# Reshaping a nanobody against a tetratricopeptide repeat protein

A phenylalanine, ringed by binder side chains, is the landmark of this site on a tetratricopeptide repeat protein from Avibacterium avium.

Target sequence: MKFTKTLFATVLFSFSVLGATQVVYAYTAEQEKQFQQALEAAYNDDFDTAFKLFQSLEKQGVSEAEYNLGLMYQNGFGTKQDYAEAEKWFRKAAEQEVPDAQYNLGVMYLEGRGVKQDYFEAEKWFRKAAEVGEANAQNNLGLMYLEGRGVAQNSVEAEKWLRKAAEQGEAGAQFLLGDMYLEGQGVAQNDSEAVKWFGKAAEQEVP

Starting nanobody: EVQLVESGGGVVQPGGSLRLSCVASRITVSDNYMAWYRQTPGNQRDWLATIIPNGSTFYADSVKGRFTVSRDNAKNTVYLQMNSLRPEDTALYYCRDLRGSYWGQGTLVTVSS

Modelled complex:
């Protein structure tokens, strides 16, 4: 389970993000408890309970709950699958700078699910998430450079972003970086590097 | 446009088996890096297995020895054979073409008593 530590204090905080001061809203102890209960319910396949808890948290203004509602609508967990609703919730969370939501909104634009396909919007949202280290977005931004979708084709830029994702253990990026070494695309051709990166993908440790 | 269509999901008991299929159109599965992922609520999609153009297969530790990825090039189809299923394998399963960044819509696997 990947749940970022949530502040338990109800006091508003100011802190630096990339050299800027921002106000961060803290979740109450009760909201954190309810959020953990929602995650546990989902983990145990009680999707109806998970959906109701996330819905309650969303009504209380918990941004991570908006992202989770987006996932539930996208996948039909605890509700009928509905890409338009998923896009709405992902957008709300993405505008509040939830990186996972930015990534998922980018995917929706890339594929034209719940929104009209738009490679420029996909690139924009992937870049926002990628710049703060979201590995899936780094992988997809690298692919967009490799294919010239939403950006001019550029194998050197592709390699840079795919390497960032690969170094974080993103398996797709590790396979793609290995393929780039096999083909000499964006890097000098090198079979030993290719085999190394394929091996890293297989060595991934599951938490 | 490229389409990946997963099927074969369903409800099984712990210890059971399922075989998932991914039929591809407008790409050739034997020319591409074809992968299986899964997703549970609150989590990103997790990589499970990849089959690469030369036929080599790779697995996440969580499924190694229980899951097998394969393909039938004549049917342009990728398979995931899932054995010894556990409750934690309950997820929406996705097929993916890694180079094109194309996903299927997923097939639900539920492992429960």
């Amino acid at each position: 389970m990947k749940f970022t530590k949530t502040l338990f204090a109800t006091v508003l905080f100011s802190f630096s993000v990339l050299g800027a001061t921002q106000v961060v809203y803290a979740y109450t102890a009760e909201q954190e408890k309810q959020f953990q209960q929602a995650l546990e319910a989902a983990y145990n396949d009680d999707f109806d309970t998970a959906f109701k808890l996330f819905q309650s948290l969303e009504k209380q203004g918990v941004s991570e709950a908006e992202y989770n509602l987006g996932l539930m609508y996208q996948n039909g967990f605890g509700t009928k699958q509905d890409y338009a609703e998923a896009e709405k919730w992902f957008r709300k969370a993405a505008e509040q700078e939830v990186p996972d939501a930015q990534y998922n909104l980018g995917v929706m634009y890339l594929e034209g699910r719940g929104v009209k396909q738009d490679y420029f919007e996909a690139e924009k949202w992937f870049r926002k998430a990628a710049e703060v280290g979201e590995a899936n977005a780094q992988n997809n931004l690298g692919l967009m450079y490799l294919e010239g979708r939403g950006v001019a084709q550029n194998s050197v830029e592709a390699e840079k972003w795919l390497r960032k994702a690969a170094e974080q253990g993103e398996a797709g990026a590790q396979f793609l970086l290995g393929d780039m070494y096999l083909e000499g695309q964006g890097v000098a051709q090198n079979d030993s590097e290719a085999v190394k990166w394929f091996g890293k993908a297989a060595e991934q440790e599951v938490p | 446009e490229v389409q990946l269509v997963e099927s074969g999901g369903g409800v099984v008991q712990p210890g059971g088996s399922l075989r998932l299929s991914c039929v591809a159109s407008r790409i050739t599965v034997s020319d591409n890096y074809m992968a299986w992922y899964r997703q549970t609520p609150g989590n990103q999609r997790d990589w499970l297995a990849t089959i690469i153009p030369n036929g080599s297969t790779f697995y996440a530790d969580s499924v190694k020895g229980r899951f097998t990825v394969s393909r039938d090039n004549a049917k342009n189809t990728v398979y995931l054979q899932m054995n010894s299923l556990r409750p934690e394998d309950t997820a929406l399963y996705y097929c993916r073409d890694l180079r094109g960044s194309y996903w299927g819509q997923g097939t639900l696997v539920t492992v429960s008593s």

That residue is the target's Phe175, with the acidic Asp179 one helical turn away. Numbering runs sequentially along each chain and follows no antibody scheme. Every structure and binding outcome here comes from computation, not experiment.

## Around Phe175 and Asp179

Round 1 changes the binder's tyrosine 33 to arginine and serine 101 to leucine. Tyr33, in CDR1, lies against the target's Phe175 and Phe198 and hydrogen-bonds to Asp179; Ser101, in CDR3, bonds to Asn140. The variant is predicted to associate less readily than the starting design. Arg33 forms a salt bridge with Asp179 and Leu101 settles among Leu110, Leu143 and Met144. Lost aromatic packing may outweigh these gains, though neither change is isolated.

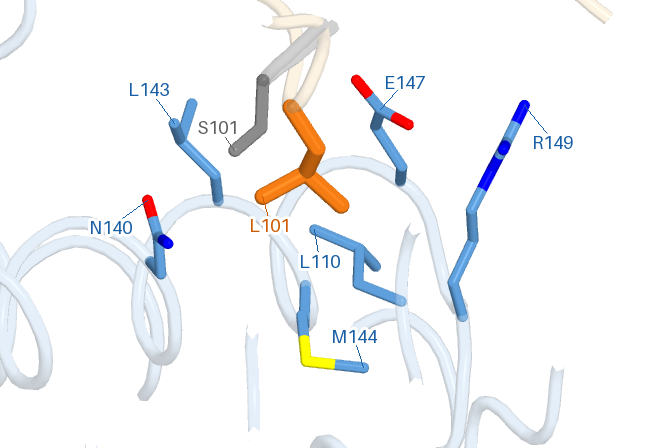
Serine 101 to leucine, with the old side chain gray, the new one orange, and target residues including Asn140 and Leu143 blue. Throughout, dashed lines are the polar contacts of just the one model drawn; some don't hold up in repeat predictions, and the text doesn't count them.

Round 2 changes arginine 99 to methionine. This CDR3 arginine rests on the target's Leu176 and pairs with Asp179. The methionine form is expected to grip far less tightly. No reliable pose emerges, suggesting that a neutral chain cannot replace the salt bridge.

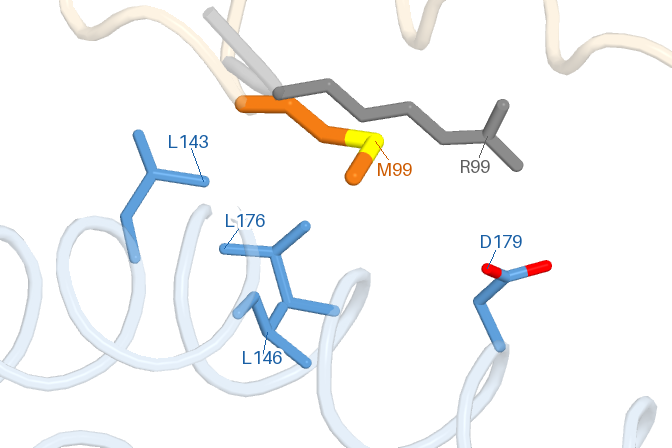
Arginine 99 to methionine, beside target Leu176 and Asp179.

Round 3 changes tyrosine 33 to asparagine and CDR2's threonine 50 to aspartate. Both original residues touch the target's Phe175. With these changes, predicted recognition deteriorates sharply. The complex cannot be modelled with confidence; small polar or charged groups may make poor neighbours for the ring.

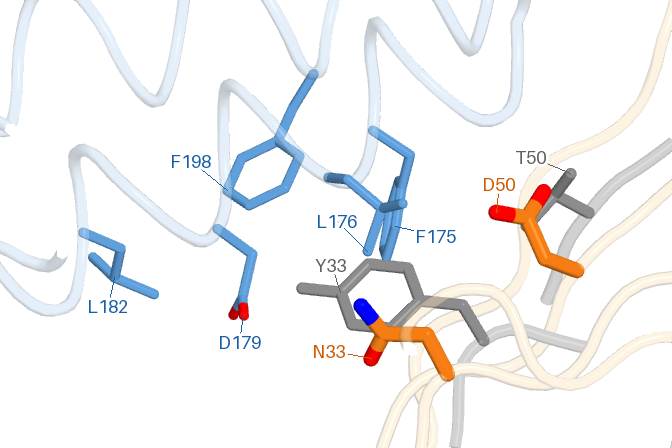
Tyrosine 33 to asparagine and threonine 50 to aspartate, near target Phe175 and Asp179.

Round 4 changes phenylalanine 58 to tryptophan, where CDR2 meets the target's Phe175, Phe198 and Ala202. The binder likely ranks below the running best in computed affinity. Trp58 keeps the same partners, so the contacts do not explain the drop.

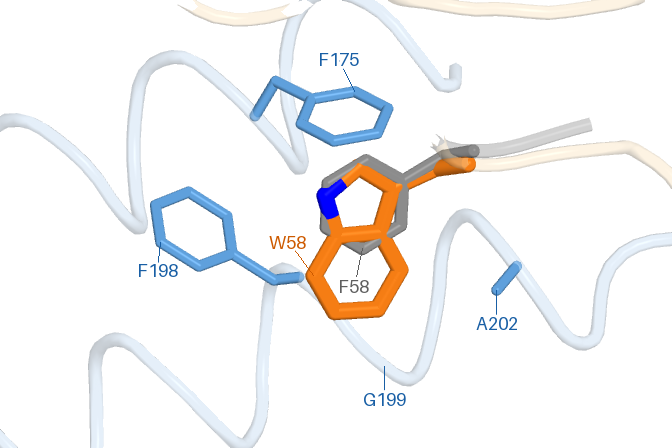
Phenylalanine 58 to tryptophan, with target Phe175, Phe198 and Ala202.

Round 5 changes tyrosine 33 to histidine, replacing the ring that spans the target's Phe175, Asp179 and Phe198. The variant is predicted to bind far less strongly. Its placement is uncertain, perhaps because the smaller, more polar ring offers too little hydrophobic surface. The starting design remains the running best.

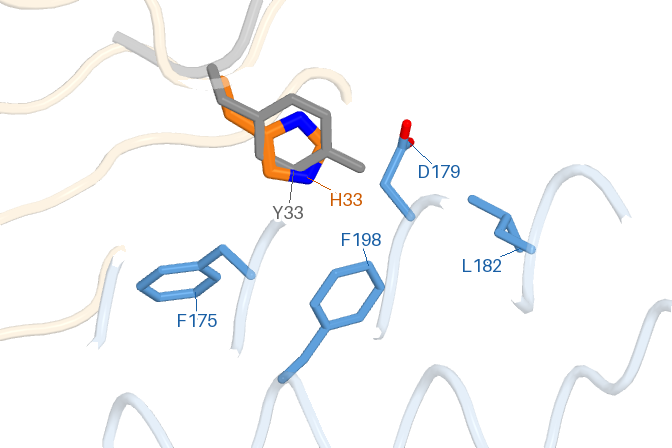
Tyrosine 33 to histidine, among target Phe175, Asp179 and Phe198.

## CDR3 near Glu147, and the neighbouring loops

Round 6 changes glycine 100 to serine and tyrosine 102 to arginine. Gly100 only grazes the target's Glu147 and Arg149, while Tyr102 hydrogen-bonds to Arg149. The variant is modelled to associate more readily and becomes the running best. Arg102 reaches the target's Glu111, and Ser100 stays peripheral. The binder's Ser101 gains contact with Leu143 and a bond to Glu147, and its Glu1 pairs with Arg149. Better charge matching may contribute, but the two changes share the credit.

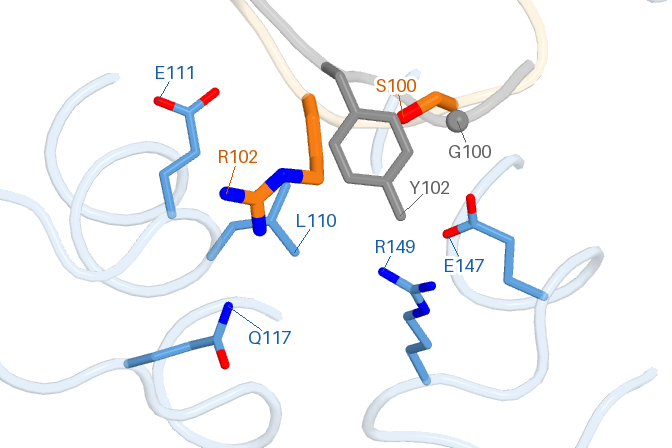
Tyrosine 102 to arginine and glycine 100 to serine, with target Glu111, Glu147 and Arg149.

Round 7 changes tyrosine 33 to methionine and CDR2's isoleucine 52 to methionine. Both old residues lean on the target's Phe175, with Tyr33 also reaching Asp179 and Phe198. This form is predicted to grip more tightly, and both changes carry forward. Met33 touches Phe175, Leu176 and Asp179, while Met52 spans Phe175 and Phe198. Flexible nonpolar chains may together fit this patch well enough to make the tyrosine's hydrogen bond dispensable.

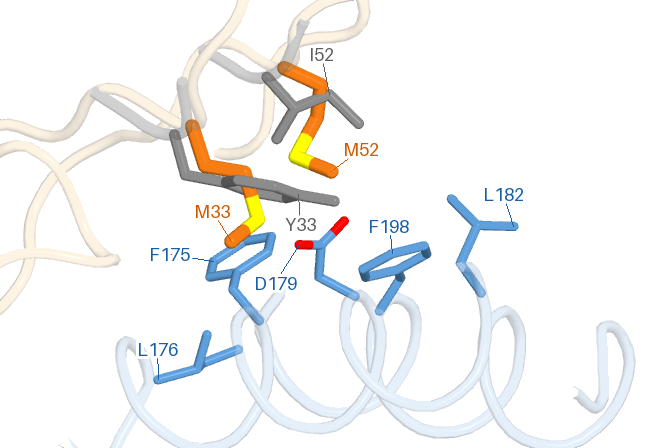
Tyrosine 33 and isoleucine 52 to methionine, around target Phe175, Leu176 and Phe198.

Round 8 changes serine 101 to arginine. The serine nestles against the target's Leu143 and bonds to Glu147 through both backbone and side chain. Should this change be made, recognition is expected to deteriorate greatly. No dependable pose results, plausibly because arginine needs more room.

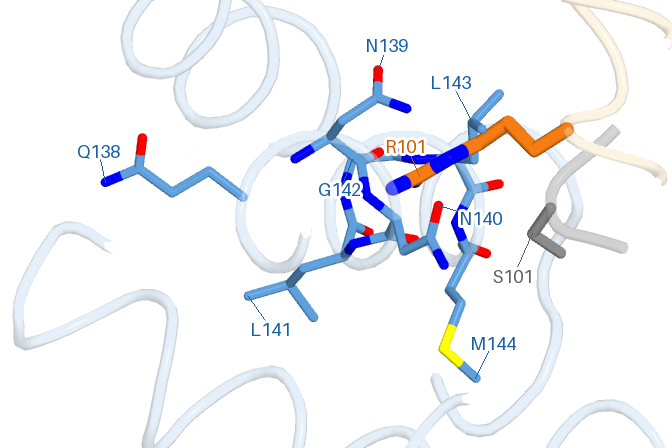
Serine 101 to arginine, overlaid on the earlier pose near target Asn140, Leu143 and Met144.

## Between the aromatic patch and Leu143

Round 9 changes phenylalanine 58 to tyrosine and CDR3's leucine 98 to glutamate. Phe58 contacts the target's Phe175 and Ala202; Leu98 covers Gly172 and Phe175. The binder's predicted rank is alongside the running best, which stays. Tyr58 meets Phe175 and Phe198, while Glu98 hardly engages. New CDR3 contacts, including a salt bridge from Arg99 to the target's Glu147, may offset the lost leucine packing.

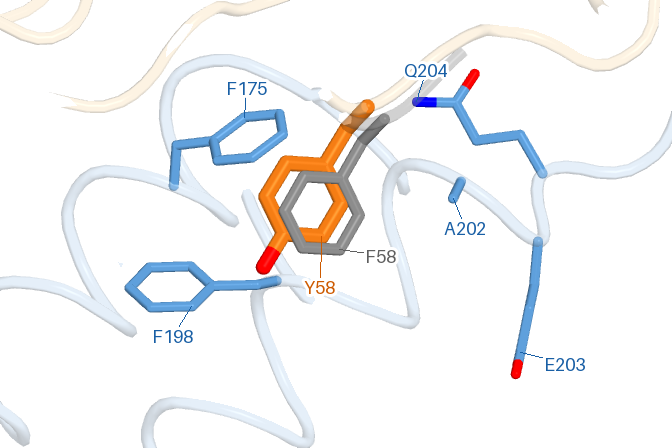
Phenylalanine 58 to tyrosine, beside target Phe175, Phe198 and Ala202.

Round 10 changes serine 101 to asparagine, at the contact with the target's Leu143 and Glu147. The variant is computed to bind much less strongly. Asn101 keeps Leu143 but bonds to Asn140 instead of Glu147, suggesting that even a modestly larger polar group upsets the serine's arrangement.

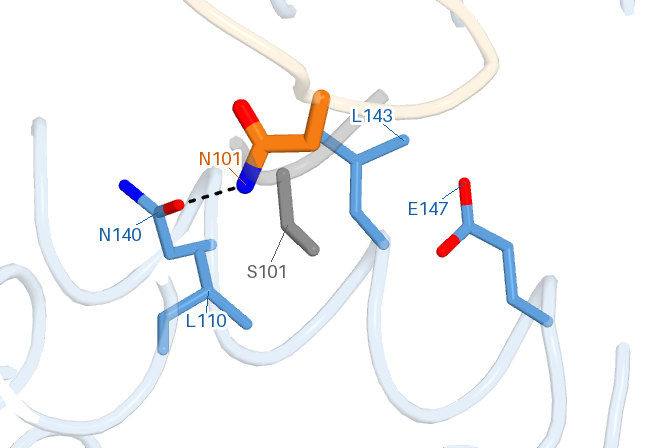
Serine 101 to asparagine, with target Asn140, Leu143 and Glu147.

Round 11 changes phenylalanine 58 to leucine and serine 100 to threonine. Phe58 sits on the target's Phe175 and Ala202; Ser100 skims Leu143 and Glu147. The variant is predicted to associate far less readily. Leu58 retains both partners, Thr100 has no lasting contact, and the binder's Gln44 shifts partners. A lost ring or a branched residue straining CDR3 could be responsible.

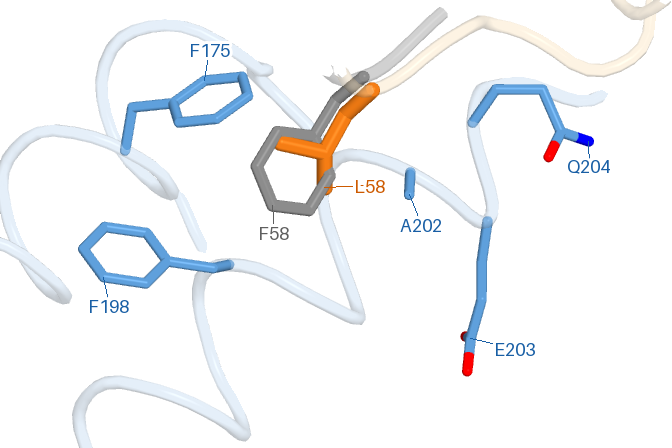
Phenylalanine 58 to leucine, near target Phe175 and Ala202.

Round 12 changes CDR2's tyrosine 59 to leucine and CDR3's leucine 98 to serine. Tyr59 just brushes the target's Ala202, whereas Leu98 presses on Gly172 and Phe175. This form is expected to grip less tightly. Leu59 remains marginal and Ser98 loses the leucine's packing, a plausible but unisolated cause.

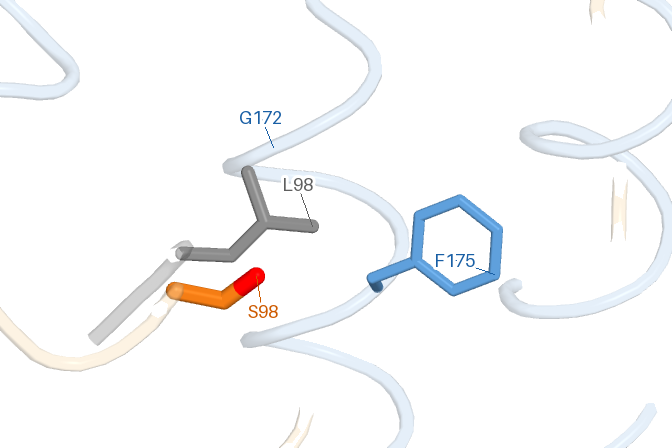
Leucine 98 to serine, with target Gly172 and Phe175.

Round 13 changes only phenylalanine 58 to tyrosine, against the target's Phe175 and Ala202. Predicted recognition continues essentially unaltered, and Phe58 stays. Tyr58 keeps both partners and adds Phe198, so the extra hydroxyl seems tolerated without clear benefit.

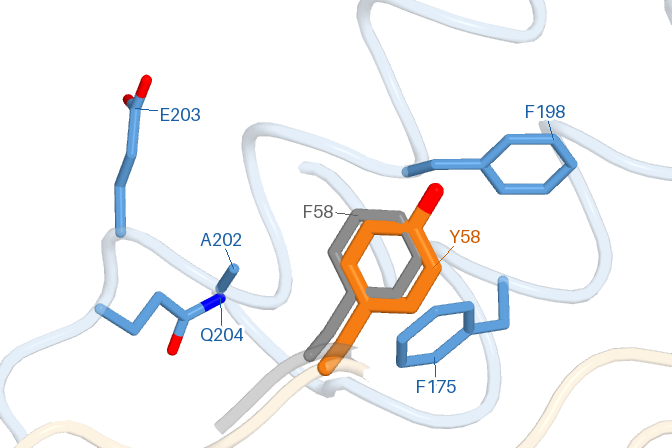
Phenylalanine 58 to tyrosine, among target Phe175, Phe198 and Ala202.

## CDR1 and CDR3 on the helical surface

Round 14 changes methionine 33 to phenylalanine and serine 101 to asparagine. Met33 touches the target's Phe175, Leu176 and Asp179; Ser101 holds Leu143 and Glu147. The binder likely ranks far below the running best in modelled affinity. Phe33 loses Leu176, and Asn101 again trades Glu147 for Asn140. The asparagine alone causes a large predicted loss, so the phenylalanine's effect is unclear.

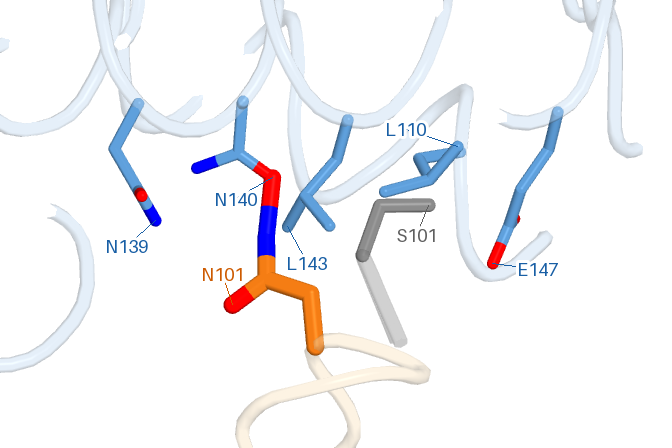
Serine 101 to asparagine, near target Asn140, Leu143 and Glu147.

Round 15 changes arginine 99 to leucine and serine 100 to glycine. Arg99 engages the target's Leu176, Asp179 and Gln185, while Ser100 scarcely reaches Leu143 and Glu147. The variant is predicted to bind far less strongly. It yields no trustworthy pose, and round 2 points to the missing arginine as the likelier cause.

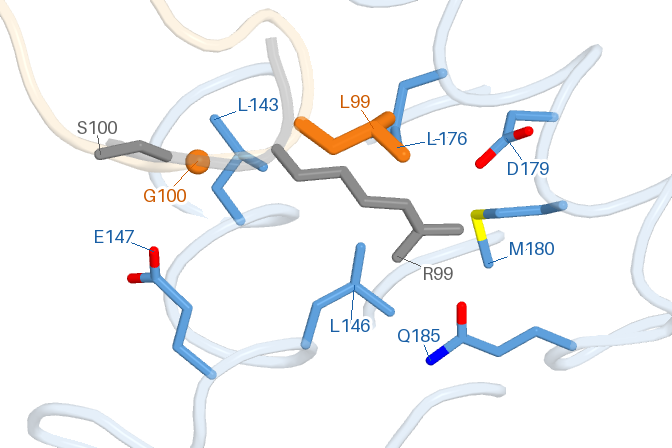
Arginine 99 to leucine and serine 100 to glycine, overlaid on the earlier pose near target Glu147, Leu176 and Asp179.

Round 16 changes asparagine 32 to arginine, at a CDR1 position without steady target contact. The variant is computed to associate more readily and becomes the running best. Arg32 makes no steady contact either. Elsewhere, the binder's Gln39 gains Leu71 and its Arg102 gains Leu110 and Arg149, while some framework hydrogen bonds disappear. The effect may be indirect; the contacts leave it unexplained.

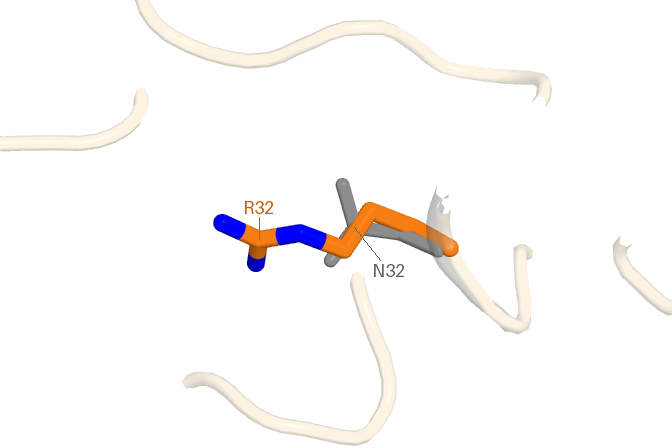
Asparagine 32 to arginine, with no target residue close enough to draw.

Round 17 changes arginine 99 to methionine and serine 101 to arginine. Arg99 now pairs with the target's Asp179 and Glu183, and Ser101 bonds to Asn140, Glu147 and Arg149. With both changes, predicted recognition deteriorates severely. No convincing pose forms, as with each change alone, probably reflecting lost salt bridges and crowding.

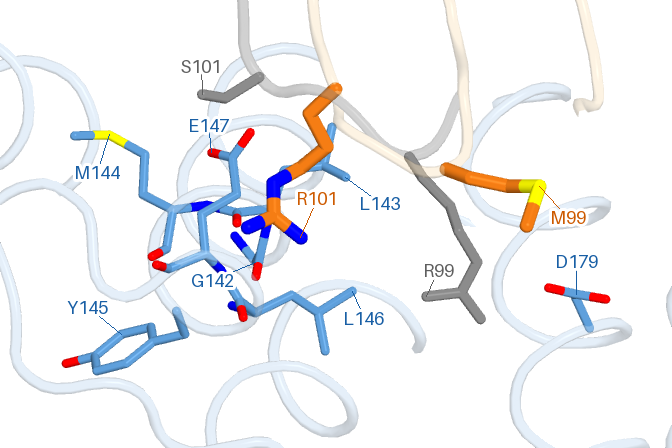
Serine 101 to arginine and arginine 99 to methionine, overlaid on the earlier pose near target Leu143, Glu147 and Asp179.

## The whole interface

The overall best design comes from round 16 and carries Arg32, Met33, Met52, Ser100 and Arg102. It is predicted to bind far better than the start, with a confidently modelled interface.

Final nanobody: EVQLVESGGGVVQPGGSLRLSCVASRITVSDRMMAWYRQTPGNQRDWLATIMPNGSTFYADSVKGRFTVSRDNAKNTVYLQMNSLRPEDTALYYCRDLRSSRWGQGTLVTVSS

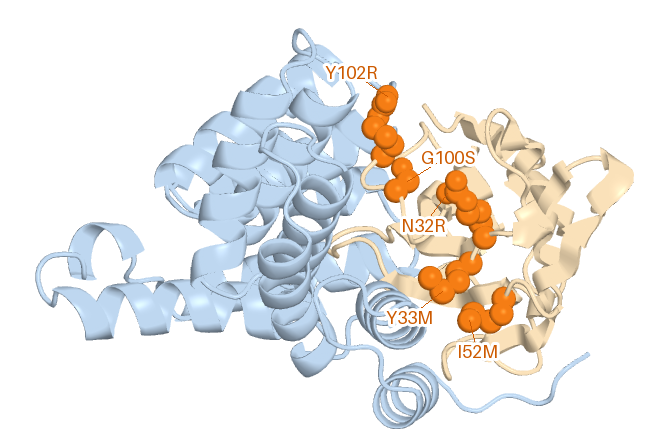
The final complex, with the target pale blue, the binder pale orange and the changed side chains as orange spheres.

The predictions favor nonpolar cover for the target's Phe175 and Phe198: the binder's Met33 and Met52 as a pair, with phenylalanine or tyrosine at 58, supported by Trp47, Thr50 and Leu98. In CDR3 they favor Arg99 facing Asp179 and Glu183, a small hydrogen-bonding serine at 101 beside Glu147, and Ser100 together with Arg102, which pairs with Glu111. Arg32 appears to help indirectly. Framework residues such as Gln44 and Trp103 extend the interface but are untested.

They disfavor replacing Arg99 with a neutral chain, enlarging Ser101, and placing histidine at 33 or tryptophan at 58. Arginine or asparagine at 33, aspartate at 50, leucine at 58 or 59, serine at 98 and threonine at 100 also warrant caution, though each appears only alongside another change.